Client: My target is a MarR family transcriptional regulator from Nocardioides: MARQGWNEIGRLFVQELLAQTSTGEATALTVADSIDMDEAESANLMAWLAGERLVCEVENPDASYCDPYTTGPIVATARGRAFAESGMVPDGPAMGWPNAWDQLSKSW

My starting design is a 70-residue minibinder: RRKKNYTDEDFLDVMGFHAYYLIMEARYHGGVSEELIEKHVDHGMKLFNQPESKKEKILSMVREFIKLFA

Predicted complex (target, then binder):
């Protein structure tokens, strides 16, 4: 699992999202292409960004829901902007979940 | 069309991140629908060409993970 450096990769994504949305519309695809991120990496990252409410769909700007598979326009939320500036998520992700998933997946 | 050499580990990695997303949805909304769980499982299985026969196993894993952490 590529969990190490995840905050840095996410910060790069949101910084590019902010840059693209300053001049037009952006999608997960256009941002991922700009920072040379492949489809699997982008899908993983969008799940995290959407779950942390760092990005949202332009169609749902209050961030009540963000589909990590969205192909439509996205923007950074206020939390996402703060994350891009500081590199820290205020509440932080639960750090135990990747190990727990690894244990469950051993039966695969 | 050329396929990437995705492994079971790659599929499980993607499913782990989406299970995490579903936990965050459950915490934010006070629950998560089975429809949303199946949507993310179906999408991941399609992306990594997983056989339909494995769907119930991955669903069981994702549901258990959500139960533990949501």
């Amino acid at each position: 699992m590529a969990r190490q450096g995840w905050n840095e990769i996410g910060r790069l994504f949101v910084q590019e999202l902010l840059a693209q949305t300053s001049t037009g519309e952006a999608t997960a695809l256009t941002v991922a292409d700009s920072i040379d991120m492949d489809e699997a990496e982008s899908a993983n990252l969008m799940a995290w960004l959407a779950g942390e409410r760092l990005v949202c769909e332009v169609e749902n700007p209050d961030a009540s829901y963000c589909d990590p598979y969205t192909t439509g326009p996205i923007v950074a939320t206020a939390r996402g902007r703060a994350f891009a500036e500081s590199g820290m998520v205020p509440d932080g992700p639960a750090m135990g979940w990747p190990n727990a998933w690894d244990q469950l997946s051993k039966s695969w | 069309r050329r396929k990437k050499n995705y492994t079971d580990e790659d599929f499980l990695d993607v499913m782990g991140f989406h299970a995490y997303y579903l936990i965050m949805e459950a915490r934010y909304h006070g629950g998560v629908s089975e429809e949303l769980i199946e949507k993310h499982v179906d999408h991941g299985m399609k992306l990594f060409n997983q056989p339909e026969s494995k769907k119930e196993k991955i669903l069981s894993m994702v549901r258990e993970f959500i139960k533990l952490f949501a």

How does it sit?

Consultant: The binder's first helix lies across target Asn44, Ala47, Trp97 and Trp101. Its second helix meets the target loop from Tyr65 to Tyr69, and its third covers target Trp101, Leu104 and Trp108. All structures and outcomes here are computed, and none is confirmed by experiment. Each step mutates the best design so far and is compared with it.

Client: What does H40N do, in helix 2?

Consultant: It is predicted to be neutral. Binder His40 rests against target Pro68 and Tyr69, while the smaller Asn reaches only Tyr69, apparently at little cost. His40 stays.

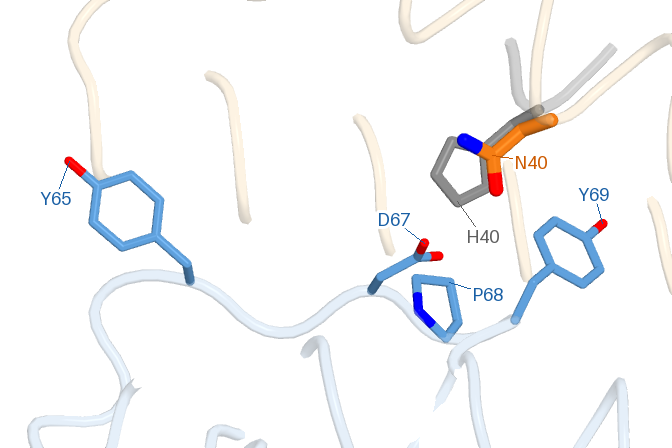
H40N near target Pro68 and Tyr69, with the old side chain gray, the new one orange and target residues blue. Only one of the repeated predictions is pictured each time, with dashes for its possible hydrogen bonds; the text goes by what most predictions agree on, which may be fewer bonds.

Client: And K57R, in helix 3?

Consultant: Predicted binding hardly changes. Like Lys, Arg lies against target Trp108 and hydrogen-bonds to the backbone of target Ser107. It adds a bond to the Trp108 backbone without evident benefit, and is not kept.

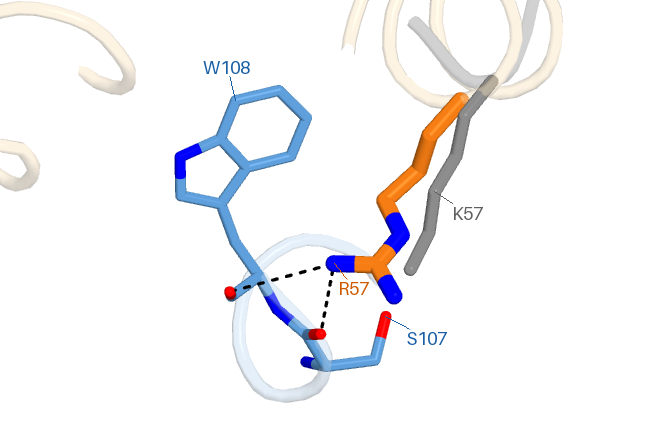
K57R beside target Ser107 and Trp108.

Client: What about K39E+H40A in helix 2, together with I58L in helix 3?

Consultant: The set is predicted to be neutral and is left behind. Binder Glu39 replaces a salt bridge to target Asp67 with like charges, Ala40 only grazes target Tyr69, and Leu58 keeps target Trp108 but loses Trp101. The contacts don't explain why these losses are tolerated.

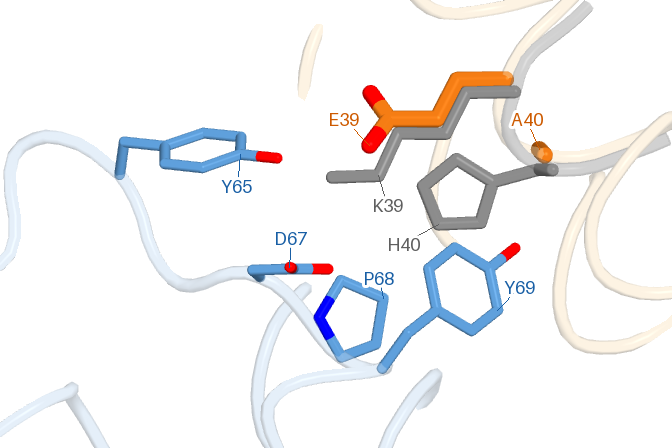
H40A and K39E near target Asp67, Pro68 and Tyr69.

Client: How does F11D+E25D+K57A fare?

Consultant: It is predicted to bind worse and is dropped. In helix 1, binder Phe11 normally contacts target Trp108 and Glu25 pairs with target Arg53, while Lys57 also lies on Trp108. Shorter side chains may forfeit these contacts, but the mutant's placement is too uncertain to tell.

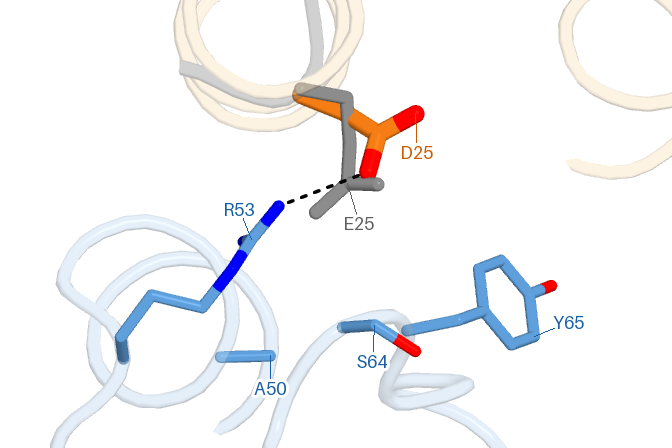
E25D near target Arg53 and Tyr65.

Client: What happens with I58M?

Consultant: This one is predicted to bind better and becomes the best design so far. Met touches target Trp101 and Trp108, just as Ile does, but binder Met45 and Gln50 now reach Trp108 too. The flexible, unbranched side chain may let the binder settle more closely around that ring.

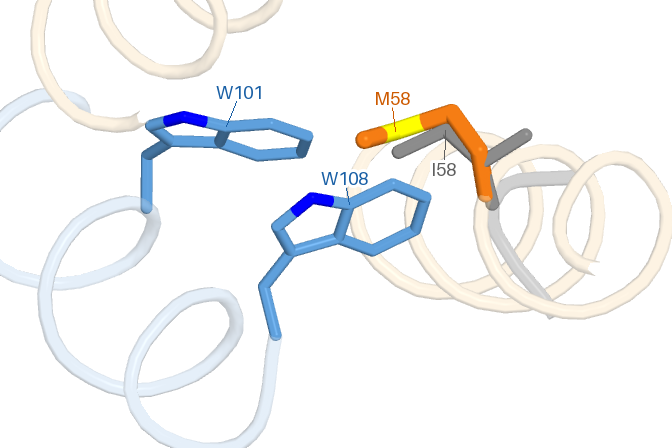
I58M with target Trp101 and Trp108.

Client: And Y20W, in helix 1?

Consultant: By the model, it is about as likely to bind, so Tyr20 remains. Trp preserves packing on target Pro93 and Trp97 but gives up target Trp48 and the hydroxyl's hydrogen bond to target Glu52. New contacts elsewhere may compensate.

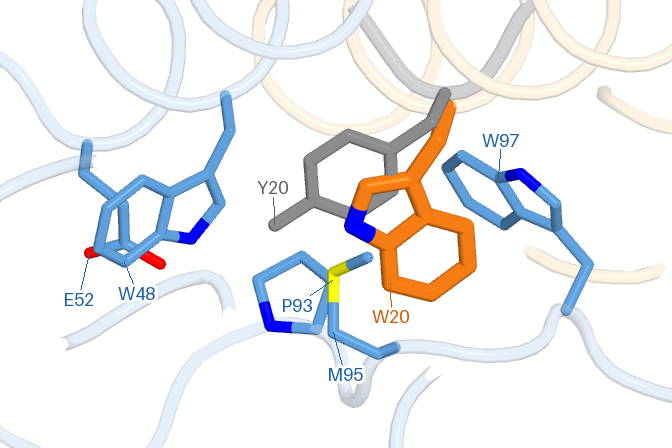
Y20W among target Trp48, Glu52, Pro93 and Trp97.

Client: What does V14N do, in the same helix?

Consultant: The design is predicted to bind far better, and Asn14 is carried forward. Val simply leans on target Ala40, whereas Asn hydrogen-bonds to target Asn44 and Tyr69. An amide both donates and accepts hydrogen bonds, which probably suits this polar spot between a target helix and loop.

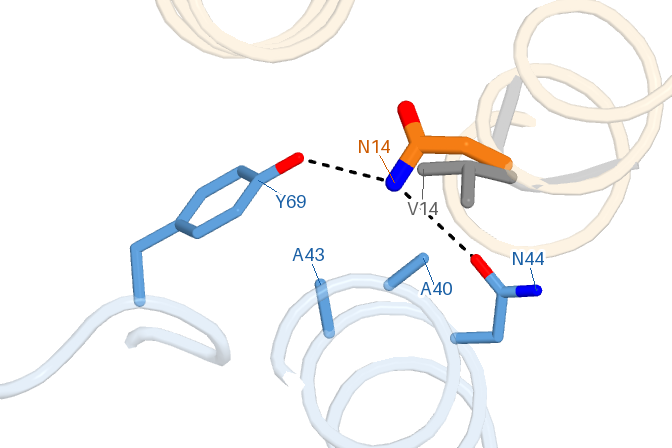
V14N with target Ala40, Asn44 and Tyr69.

Client: Then R1Y+Y6R in the opening loop, plus N14D?

Consultant: That combination is predicted to be strongly deleterious and is discarded. Binder Tyr1 trades a salt bridge with target Asp33 for packing on target Leu29 and Glu39, and Arg6 loses the contact with target Ala40. Binder Asp14, lacking the amide donor, no longer bonds to target Asn44 or Tyr69. That loss plausibly matters, though the three effects can't be separated.

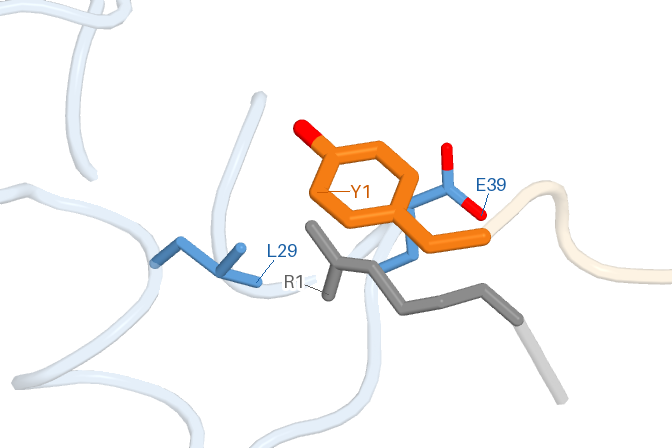
R1Y near target Leu29 and Glu39, with the old binder laid onto the new pose.

Client: What about F17T, in helix 1?

Consultant: It is less likely to bind, by the model, so Phe17 stays. The ring contacts target Met1, Trp6, Asn44, Trp48 and Trp97. Thr gains a hydrogen bond to Asn44 and touches target Ala47, but loses Met1, Trp6 and Trp97. It seems too small for this aromatic pocket.

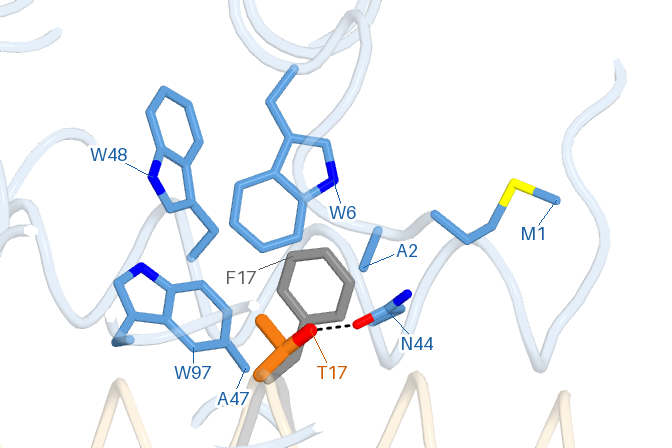
F17T among target Trp6, Asn44, Trp48 and Trp97.

Client: And Y20W+Y21R in helix 1, with F65S in helix 3?

Consultant: Together they are predicted to bind far worse, and none is kept. Binder Trp20 again lacks the bond to target Glu52, and Arg21 loses target Gly51 and Pro68 while bringing positive charge near target Arg53. Binder Ser65 retains target Trp97 but abandons Ala100, Trp101 and Leu104. Since Y20W alone is neutral on an earlier design, the other two are likelier causes.

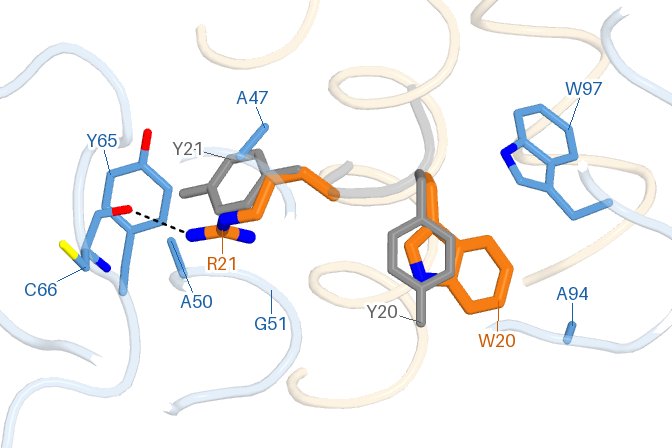
Y21R and Y20W near target Ala47, Ala50, Tyr65 and Trp97.

Client: Does K3R, in the opening loop, change anything?

Consultant: Its predicted effect is neutral, and Lys3 remains. Lys only brushes target Asp38, and Arg finds no lasting partner.

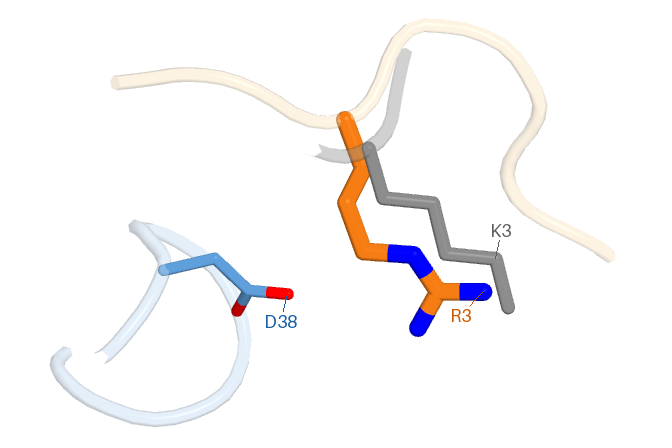
K3R near target Asp38.

Client: How about L12Q, in helix 1?

Consultant: The mutation is predicted to be deleterious and is set aside. The backbone hydrogen bond to target Trp101 survives, but Leu's packing on target Ser105 and Trp108 disappears. Polar Gln is probably a poor substitute against the Trp108 ring.

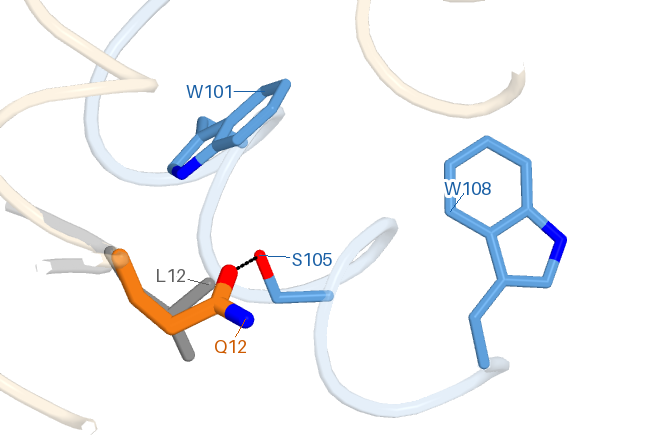
L12Q beside target Trp101, Ser105 and Trp108.

Client: What of K39Y+H43K+Q50I, in helix 2 and the loop after it?

Consultant: The trio is more likely to bind, by the model, and makes the new best design so far. Binder Tyr39 replaces the salt bridge to target Asp67 with a hydrogen bond and packing. Lys43 rests on target Tyr69 as His does, and Ile50 exchanges a hydrogen bond to target Trp108 for nonpolar contact. Closer packing may be the reason, but no single mutation can take the credit.

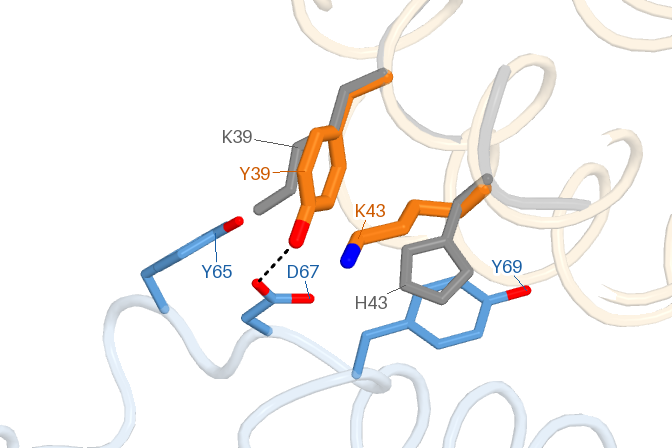
K39Y and H43K near target Asp67 and Tyr69.

Client: And K3R on this design?

Consultant: It is again predicted to be neutral and is not adopted. Lys now rests on target Asp38, and Arg adds a salt bridge to it. A charge pair on a terminal loop may be too exposed to contribute much.

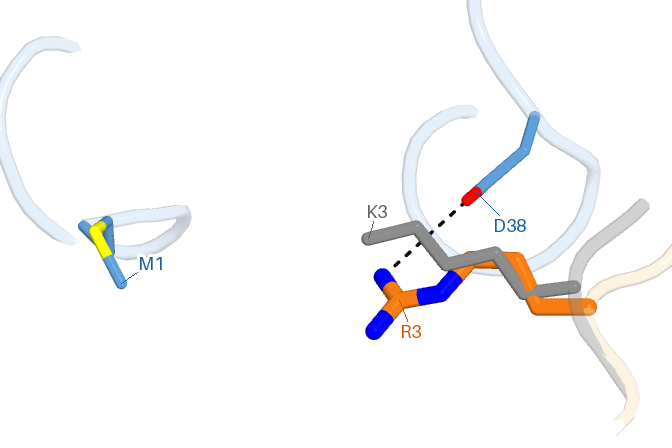
K3R with target Met1 and Asp38.

Client: What does K57Y do?

Consultant: The design is predicted to bind about as well, so Lys57 stays. Tyr keeps the contacts with target Trp108 and the Ser107 backbone, adding packing and another hydrogen bond at Ser107. Lys, Arg and Tyr seem to do the same basic job here.

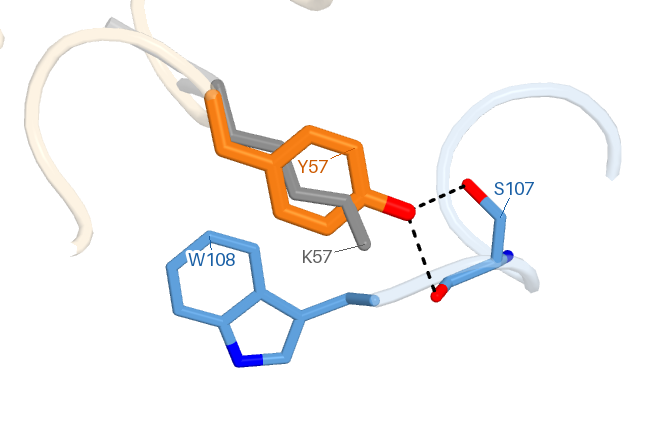
K57Y beside target Ser107 and Trp108.

Client: And F17L?

Consultant: It is predicted to bind far worse and is rejected. Leu holds on to target Trp6, Asn44 and Trp97 but loses target Arg3 and Trp48, and binder Asn14 loses its bond to target Tyr69. Taken with Thr, this suggests the pocket needs a broad aromatic ring, beyond mere hydrophobicity.

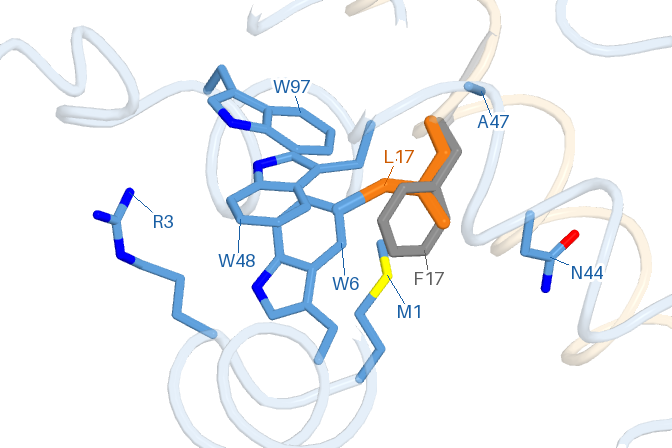
F17L among target Arg3, Trp6, Asn44, Trp48 and Trp97.

Client: What about D10I+Y39H+F65I, one in each helix?

Consultant: By the model, this variant is much less likely to bind, and it is dropped. Binder position 10 has no stable contact either way. His39 still hydrogen-bonds to target Asp67 but no longer packs against it, and Ile65 loses target Trp97. The bond from binder Asn14 to target Asn44 also goes. Smaller side chains at 39 or 65 may be responsible, though neither is isolated.

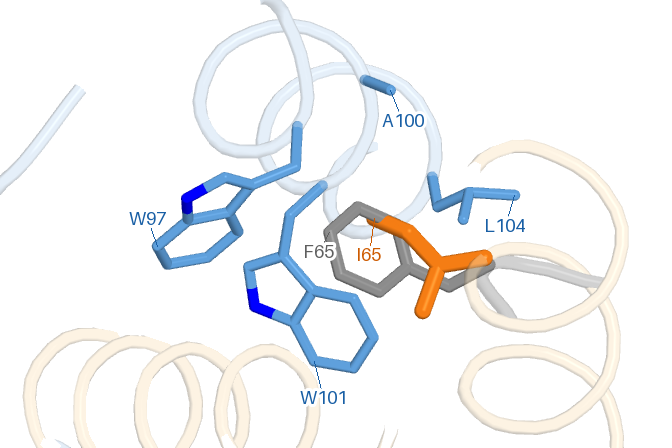
F65I near target Trp97, Ala100, Trp101 and Leu104.

Client: And L12W?

Consultant: It is predicted to bind worse, so Leu12 stays. Trp keeps Leu's contacts and adds packing on target Trp101 and Leu104, but binder Met61 loses Trp101 and Phe69 loses target Met95. The bulky ring may crowd helix 3. With Gln also deleterious, a medium-sized nonpolar side chain appears to fit best.

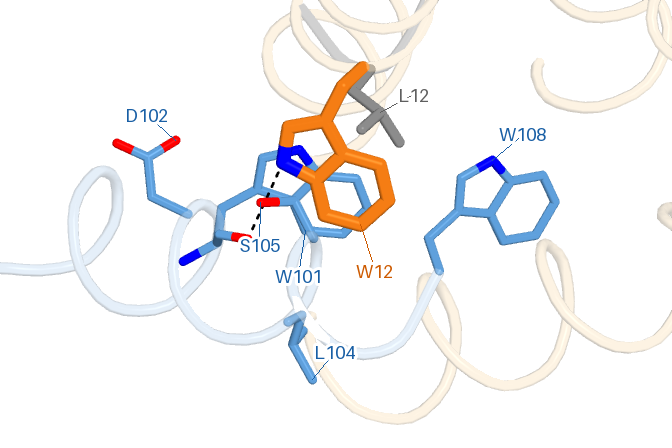
L12W among target Trp101, Leu104, Ser105 and Trp108.

Client: Which design comes out best overall?

Consultant: The one with V14N+K39Y+H43K+Q50I+I58M, which has a confidently modelled interface and is predicted to bind far better than the start. Its sequence is: RRKKNYTDEDFLDNMGFHAYYLIMEARYHGGVSEELIEYHVDKGMKLFNIPESKKEKMLSMVREFIKLFA

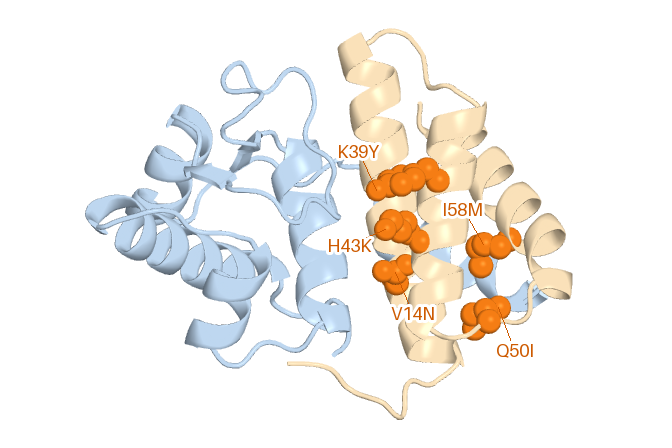
The whole final complex, with the target pale blue, the binder pale orange and side chains that differ from the start as orange spheres.

Client: So what does this target want from a binder?

Consultant: The predictions favor an amide at binder position 14, linking target Asn44 and Tyr69, and an aromatic Phe17 against target Trp6, Trp48 and Trp97. Around target Trp101 and Trp108 they favor well-fitted nonpolar side chains, particularly binder Leu12 and Met58. Binder Tyr21, Tyr39, Lys43, Ile50 and Phe65 belong to the favored design too, although their evidence comes only from combined mutations.

Binder positions 3, 20, 40 and 57 tolerate some substitution, and extra polar contacts at 3 or 57 bring no predicted gain. The predictions argue against shrinking Phe17 or making Leu12 polar or bulky. More tentatively, they disfavor Asp at 14, a smaller residue at 65, and positive charge at 21 beside target Arg53.